# Tuning a nanobody against L-rhamnose mutarotase

The target is L-rhamnose mutarotase from Actinomycetes: METVALHTRLKPGQEEAYEAAHARIPDDLDAALRAAGVRSWRIWRSGLDLFHVVEVDDYAAMMEKMHGHPADIPWQEKMDEFLDAPLDYDSGSSAAKFVWELP

The binder is a nanobody, which starts as: QVQLQESGGGLVQAGGSLRLSCAVSGSTSRILFFGWYRQAPGKQREFVASITRRGSTYYRDSVKGRFTISRDNAKNTVYLQMNSLKPEDTAVYYCNAIALIDEEDLTAEQYWGQGTQVTVSS

Computed backbone of the complex, before any changes:
């Protein structure tokens, strides 16, 4: 079980469209994420900044399973419309460094 | 209705080069993603390289720097340039495409070619 924090950023003016798209994600995408080991995925927005907290069995394995997945490709194409810097499963460039927790 | 046909495979000595082609026909306007995969005998099919509609590329670590994926929209063809070939690159190489079929539901279909054999001798 891993906890991963990610940061992504919206293009100006895309805030409402992004939130609307996440009101209900496609069923195939939901199923694919769960099959890839995702236990939960939460997203917060502050201005144009998006903060993700992902609970996953193995983040590197999840990224490998999701790359090129037919349920994910259309979703990532849609997210590219909203994002200034899209989520990069493959390079980990969106990953934030863990600093501290209160247990 | 997307059809994919690979060509350009063959026998090559280690250190050599091959260029694979994937001819794309049918309803090509909704294709979001092309991929090259490979499968050696007794092993699972594995990802090699991909290119999105917007031109972003990604490579398996073991081929990065040696292989280049590209596309030519005028010819409806996707290429895999394979340089510095090694015996472990020996496999059947498959072309893959993912096409959007329902924009509202974001439903997509996956298409595969029949494969082309690449054999790298030492």
């Amino acid at each position: 079980m891993e906890t991963v924090a990610l940061h992504t950023r919206l293009k100006p003016g895309q805030e409402e469209a992004y939130e609307a798209a996440h009101a209900r994600i496609p069923d195939d995408l939901d199923a694919a994420l769960r099959a890839a080991g995702v236990r939960s995925w939460r997203i917060w927005r502050s201005g144009l900044d998006l903060f993700h907290v992902v609970e996953v069995d193995d983040y590197a394995a999840m990224m490998e399973k999701m790359h090129g997945h037919p349920a994910d490709i259309p979703w990532q194409e849609k997210m590219d419309e909203f994002l200034d810097a899209p989520l990069d499963y493959d390079s980990g460039s969106s990953a934030a460094k863990f600093v501290w927790e209160l247990p | 209705q997307v059809q994919l046909q690979e060509s350009g495979g063959g026998l090559v000595q280690a250190g050599g080069s091959l260029r694979l082609s994937c001819a794309v026909s049918g309803s090509t306007s909704r294709i979001l993603f092309f991929g090259w995969y490979r499968q050696a005998p007794g092993k699972q099919r594995e990802f090699v390289a991909s290119i999105t509609r917007r031109g972003s590329t990604y490579y398996r670590d073991s081929v990065k720097g040696r292989f280049t994926i590209s596309r030519d929209n005028a010819k409806n063809t996707v290429y895999l340039q394979m340089n510095s070939l090694k015996p472990e690159d020996t496999a059947v190489y498959y072309c893959n495409a993912i096409a959007l079929i329902d924009e509202e539901d974001l439903t997509a279909e996956q298409y595969w070619g029949q494969g082309t054999q690449v054999t790298v001798s030492s």

The site includes the target's helical residues D28, I73, P74, W75, E77, K78, D80 and E81, and its loop residues P26, H67, G68, H69, P70 and P86. Numbering runs sequentially along each chain, without an antibody scheme, and mutations are always in the binder.

Nothing here is measured: every structure and outcome is a computed prediction.

## Step 1: S to R at position 56

Q: S56, in CDR2, has no steady contact with the target. Is the R56 variant predicted to bind better, worse or the same as the starting design?

A: Better. R56 forms a salt bridge with target D80 and rests against P86, probably because its long, positive side chain spans a gap that serine cannot. This becomes the current lead.

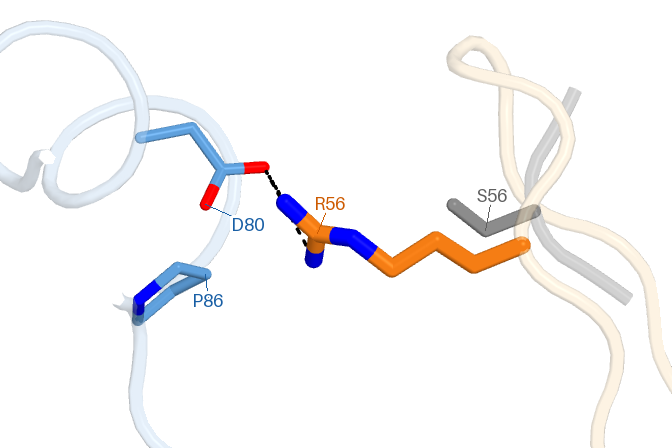
S to R at position 56 beside target D80 and P86, with the old side chain gray, the new one orange and target residues blue. In every panel, a dashed line is a polar contact in that particular model; the text counts only contacts that most of the models share.

## Step 2: F to W at position 33, Q to D at position 110

Q: F33, in CDR1, lies against target G68 and I73, and Q110, in CDR3, against P70. Which way does predicted binding move?

A: Sharply downward, and both mutations are dropped. No reliable pose emerges, so neither the larger ring nor the short acid can be singled out.

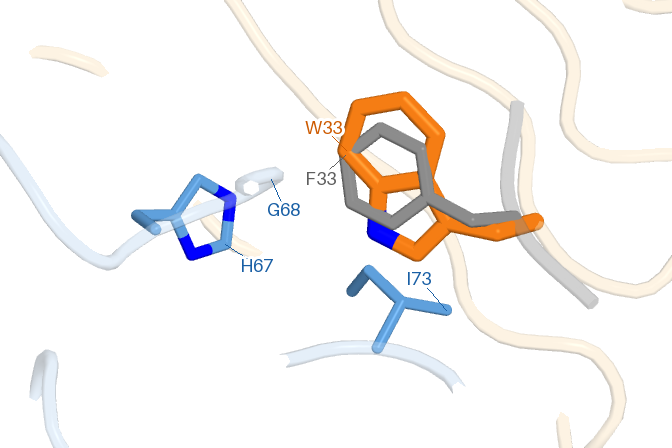
F to W at position 33, overlaid on the earlier pose, with target H67, G68 and I73.

## Step 3: T to K at position 107, A to G at position 108

Q: In CDR3, T107 has no steady contact and A108 touches target P74. What is the expected consequence for engagement?

A: Probably stronger engagement, and the pair joins the current lead. K107 forms a salt bridge with target D28, and G108 makes a backbone-to-backbone hydrogen bond with P70, although binder L106 loses P74. Charge pairing and a closer backbone approach may both help.

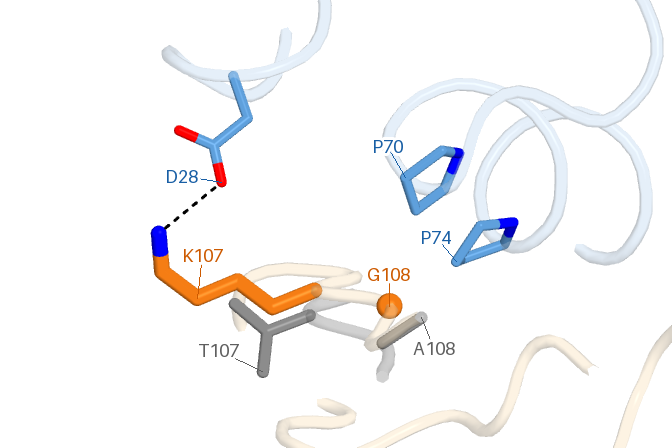
T to K at position 107 and A to G at position 108, with target D28, P70 and P74.

## Step 4: F to W at position 33, L to N at position 100

Q: F33 covers target G68 and I73, while L100, in CDR3, meets P74. Does the modelled binder do better with these mutations?

A: No, worse, so the current lead stays. W33 keeps the old contacts, but N100 finds no steady partner and binder K107 loses target D28. Giving up nonpolar contact with P74 is a plausible cost, though tryptophan may contribute.

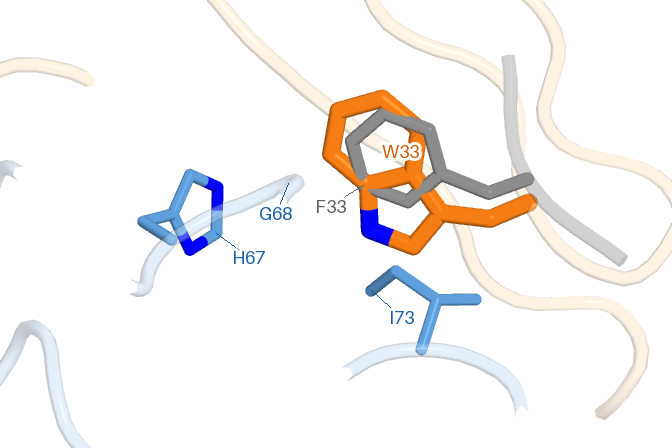
F to W at position 33, with target H67, G68 and I73.

## Step 5: L to K at position 32, L to Y at position 100

Q: L32, in CDR1, sits against target I73, P74 and E77, and L100 shares P74. Is this variant predicted to be better, worse or the same?

A: Far worse, with no trustworthy pose, and it is discarded. A charge and a bulky ring may fit poorly where leucines cover a largely nonpolar patch.

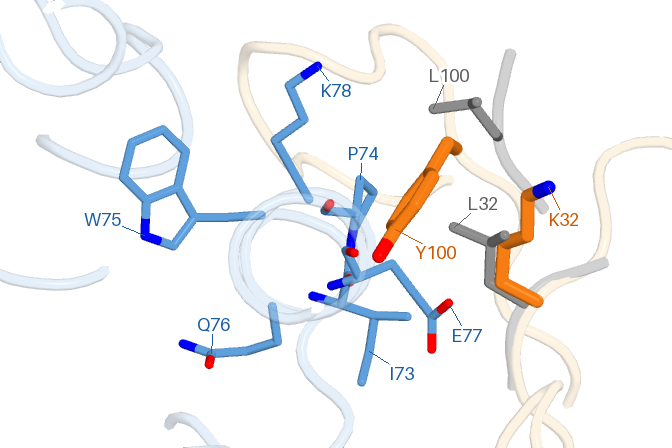
L to K at position 32 and L to Y at position 100, overlaid on the earlier pose, with target I73, P74 and E77.

## Step 6: F to S at position 33, L to M at position 106

Q: F33 touches target G68 and I73, and L106, in CDR3, touches P26, W75 and K78. In which direction does computed binding go?

A: Downward, and neither is kept. S33 loses G68 and M106 loses P26. Binder R60 gains a salt bridge with target E64, but binder S50, Y58 and I98 lose target H67, D90 and G68, respectively. The new bridge apparently cannot repay the looser fit.

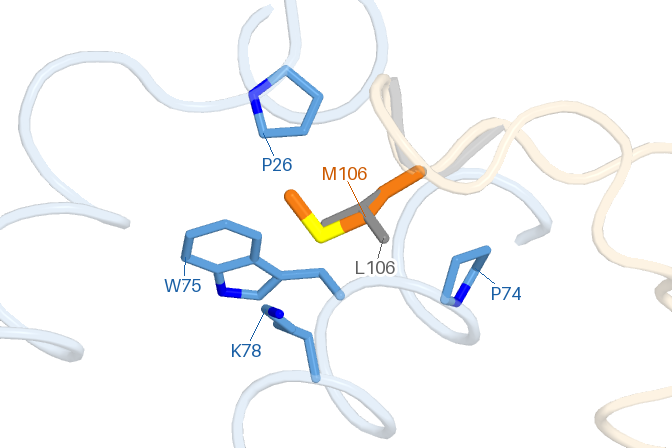
L to M at position 106, with target P26, P74, W75 and K78.

## Step 7: G to M at position 108

Q: G108 hydrogen-bonds to the backbone of target P70. What should we predict for engagement with methionine here?

A: Probably much weaker engagement, so glycine stays. The model finds no convincing pose. This position likely lies too close to the target for a long side chain.

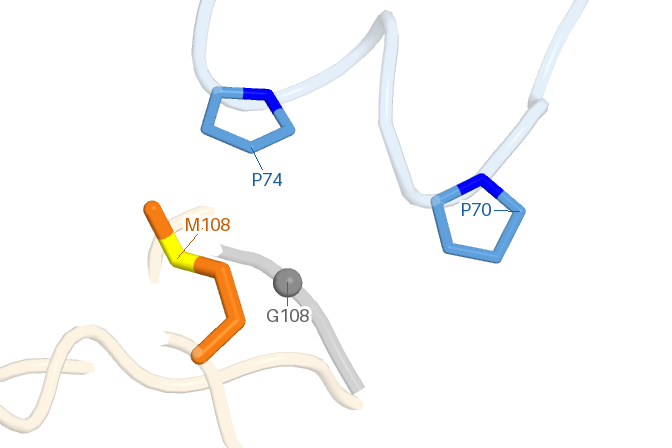
G to M at position 108, with target P70 and P74.

## Step 8: Y to H at position 59, L to I at position 106, G to R at position 108

Q: Y59, in CDR2, grazes target D90, L106 meets P26, W75 and K78, and G108 bonds to P70. Is binding predicted to improve?

A: No, it is far worse, and all are dropped. The pose is unresolved. Given step 7, a long side chain at 108 could suffice to explain this, leaving the other mutations unjudged.

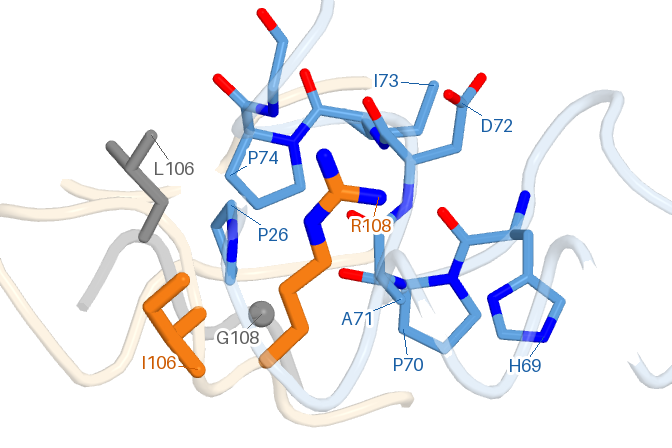
L to I at position 106 and G to R at position 108, overlaid on the earlier pose, with target P26, P70, P74 and W75.

## Step 9: R to H at position 54, R to Y at position 56, Y to H at position 58

Q: In CDR2, R54 forms salt bridges with target E77 and D80 and hydrogen-bonds to the E77 backbone. R56 touches P86, and Y58 touches H67 and D90. Is predicted binding better, worse or the same?

A: Far worse, and the current lead stands. No dependable pose remains. Removing both arginines plausibly leaves the target's acidic patch poorly matched, though no mutation is isolated.

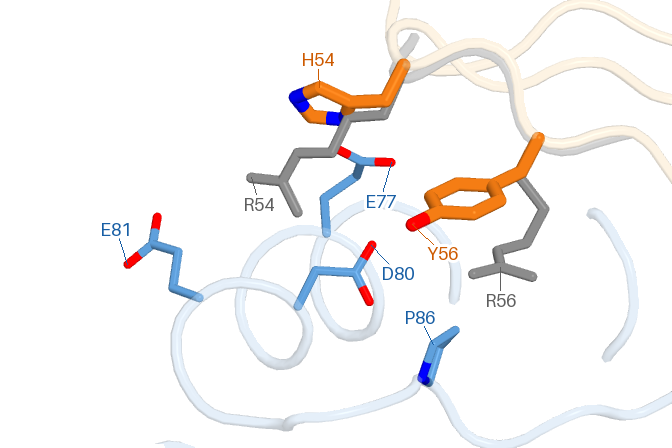
R to H at position 54 and R to Y at position 56, overlaid on the earlier pose, with target E77, D80, E81 and P86.

## Step 10: Q to E at position 110

Q: Q110 rests on target P70. Which way does glutamate move modelled binding?

A: Neither way appreciably, and it is not adopted here. E110 keeps the P70 contact, probably because its shape resembles glutamine's. Binder R53 loses its salt bridge with target E77 at no evident cost.

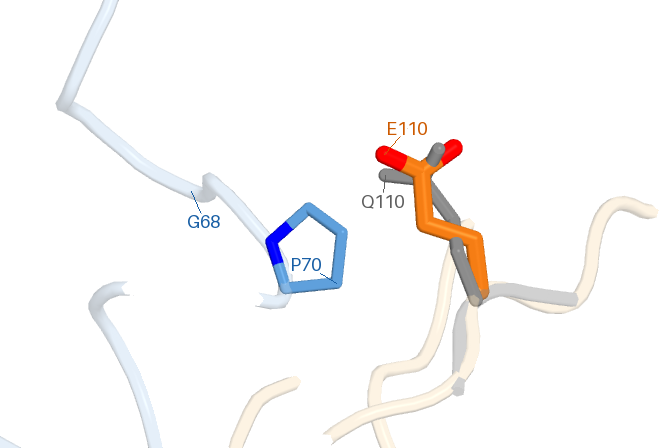
Q to E at position 110, with target G68 and P70.

## Step 11: L to S at position 32, Y to D at position 58

Q: L32 covers target I73, P74 and E77, and Y58 meets H67 and D90. What follows for predicted engagement?

A: Probably weaker engagement, so both are rejected. S32 hydrogen-bonds to target E77 and D58 to H67, and binder L106 regains P74. However, leucine's packing is gone, D58 sits near the like-charged target D90, and binder S50 and R54 lose their hydrogen bond to H67 and salt bridge to E77, respectively. These costs likely outweigh the gains.

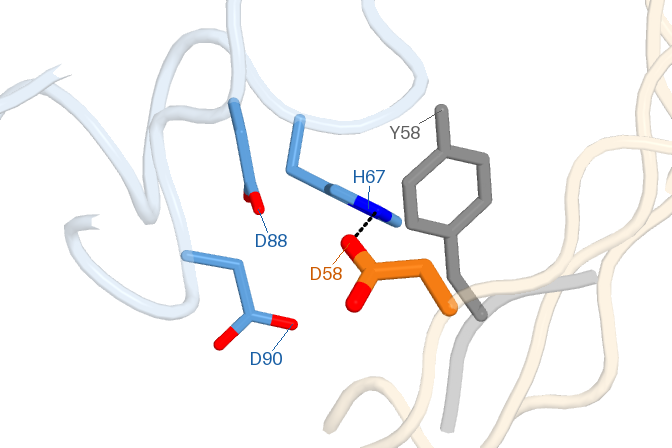
Y to D at position 58, with target H67, D88 and D90.

## Step 12: F to Y at position 33, Y to K at position 58, Q to E at position 110

Q: F33 touches target G68 and I73, Y58 touches H67 and D90, and Q110 touches P70. Is this variant expected to bind better?

A: Yes, better, and it becomes the current lead. Y33 keeps the ring's contacts and adds a hydrogen bond to target H67. K58 still touches H67, and E110 still touches P70. Since E110 alone changed little, the new hydroxyl or the positive charge at 58 is the likelier cause.

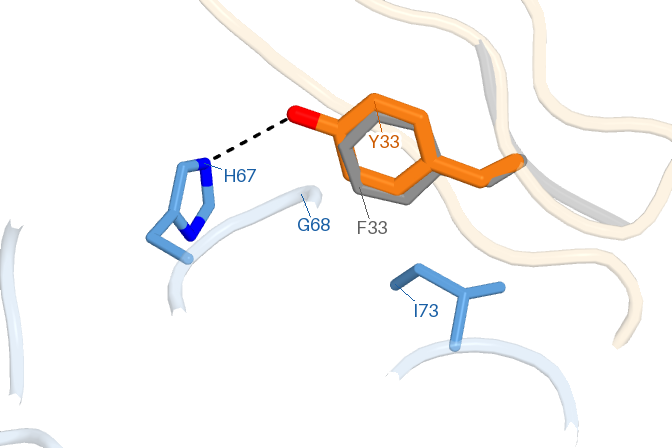
F to Y at position 33, with target H67, G68 and I73.

## Step 13: D to N at position 105

Q: D105, in CDR3, only brushes target P26. Is the N105 variant predicted to be better, worse or the same?

A: About the same, and D105 stays. Asparagine is just as peripheral, so the charge here seems to matter little.

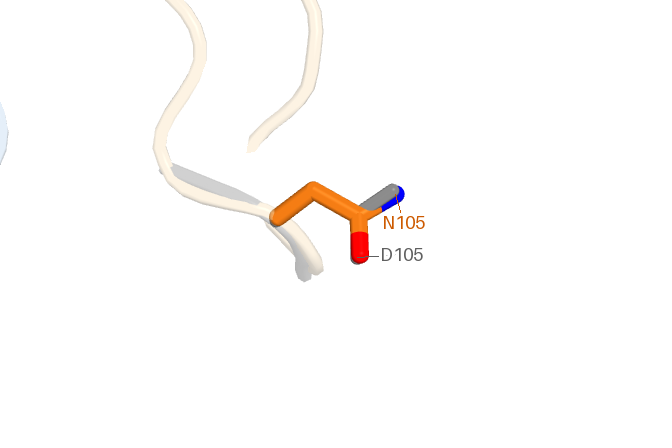
D to N at position 105, with no target residue near enough to draw.

## Step 14: T to I at position 52

Q: T52, in CDR2, has no steady target partner. In which direction does isoleucine shift computed binding?

A: There is no clear shift, and T52 stays. I52 finds no partner either, so its added nonpolar surface presumably goes unused. Binder R54 loses its salt bridge with target E77 without an apparent penalty.

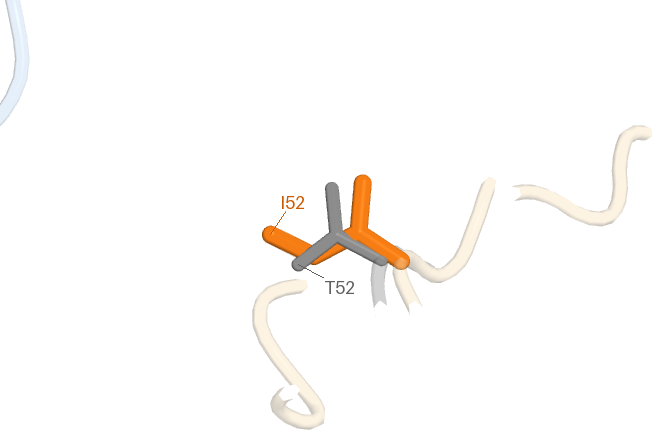
T to I at position 52, with no target residue near enough to draw.

## Step 15: R to K at position 54

Q: R54 forms a salt bridge with target E77 and leans on D80. What does lysine mean for predicted engagement?

A: Probably little change, and arginine is retained. K54 touches target E77 without a salt bridge, and binder L32 loses its E77 contact. Positive charge in this region may matter more than the exact pairing.

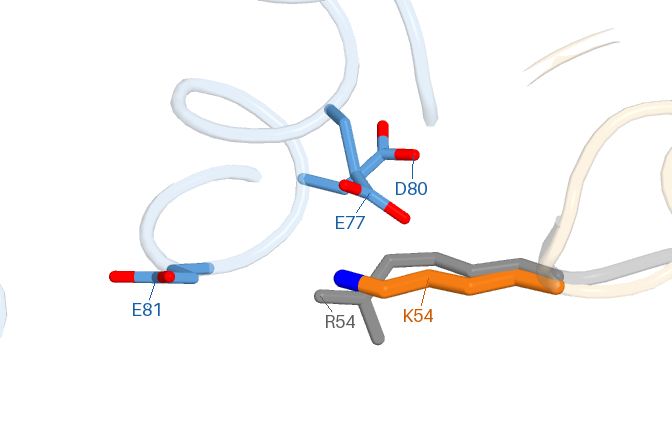
R to K at position 54, with target E77, D80 and E81.

## Step 16: E to M at position 109

Q: E109, in CDR3, skims target P70. Is binding predicted to be better with methionine?

A: No, about the same, so E109 stays. M109 also only skims P70, probably too lightly for its chemistry to count.

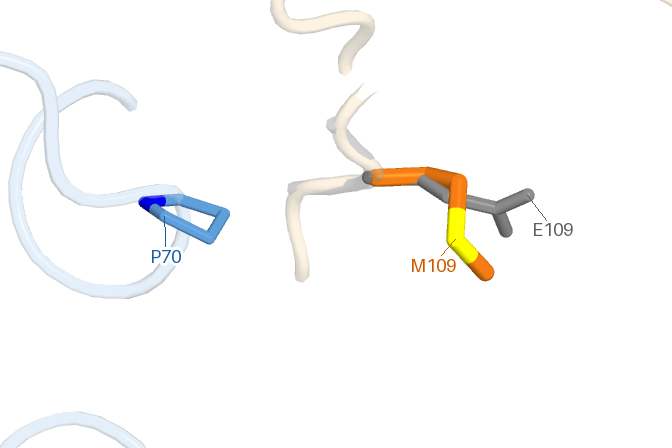
E to M at position 109, with target P70.

## Step 17: I to L at position 98

Q: I98, in CDR3, nestles against target G68, P70 and I73. Is the L98 variant modelled as better, worse or the same?

A: Far worse, and isoleucine stays. L98 keeps P70 and I73 but trades G68 for P74. That shift hardly explains so large a drop, though isoleucine's branch near the backbone may be important to the fit.

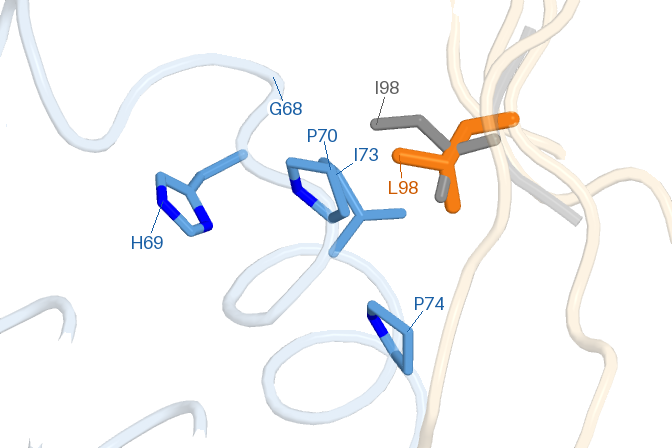
I to L at position 98, with target G68, P70, I73 and P74.

## Step 18: L to G at position 32, I to S at position 98

Q: L32 meets target I73, P74 and E77, and I98 meets G68, P70 and I73. Which way does predicted binding go?

A: Steeply downward, and both are dropped. No credible pose is found. Shrinking both side chains likely strips away much of the nonpolar cover over target I73.

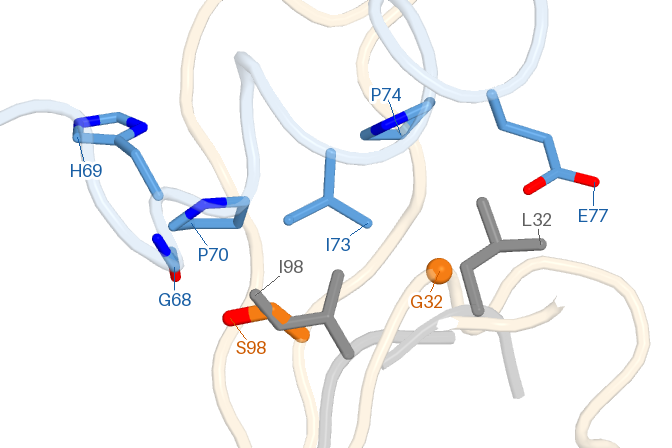
L to G at position 32 and I to S at position 98, overlaid on the earlier pose, with target G68, P70, I73, P74 and E77.

## The final design

The best design overall comes from step 12: QVQLQESGGGLVQAGGSLRLSCAVSGSTSRILYFGWYRQAPGKQREFVASITRRGRTKYRDSVKGRFTISRDNAKNTVYLQMNSLKPEDTAVYYCNAIALIDEEDLKGEEYWGQGTQVTVSS

It carries Y33, R56, K58, K107, G108 and E110. It is predicted to bind far better than the start, with a confidently modelled interface.

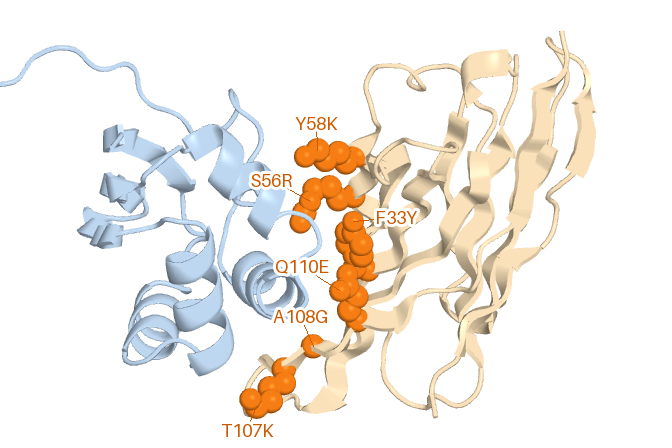
The whole final complex, with the target pale blue, the binder pale orange and side chains that differ from the start as orange spheres.

## What this target wants

The predictions favor close nonpolar packing over target G68, P70, I73 and P74, supplied by binder L32, I98, L100 and the ring of Y33. Isoleucine at 98 is preferred even to leucine. Glycine at 108 lets the backbone meet target P70, while binder L106 covers target P26, W75 and K78. Binder Y33, K58 and framework F47 surround target H67.

Around this core, they favor positive side chains facing the target's acids: binder R53 and R54 at E77, R56 at D80, and K107 at D28. An individual bridge to E77 appears expendable, and binder positions 52, 105 and 109 tolerate the substitutions tried.

They argue against long side chains at 108 and, less directly because these mutations came in combination, against small or polar replacements in the core, an acid at 58 near target D90, and removing the arginines at 54 and 56 together.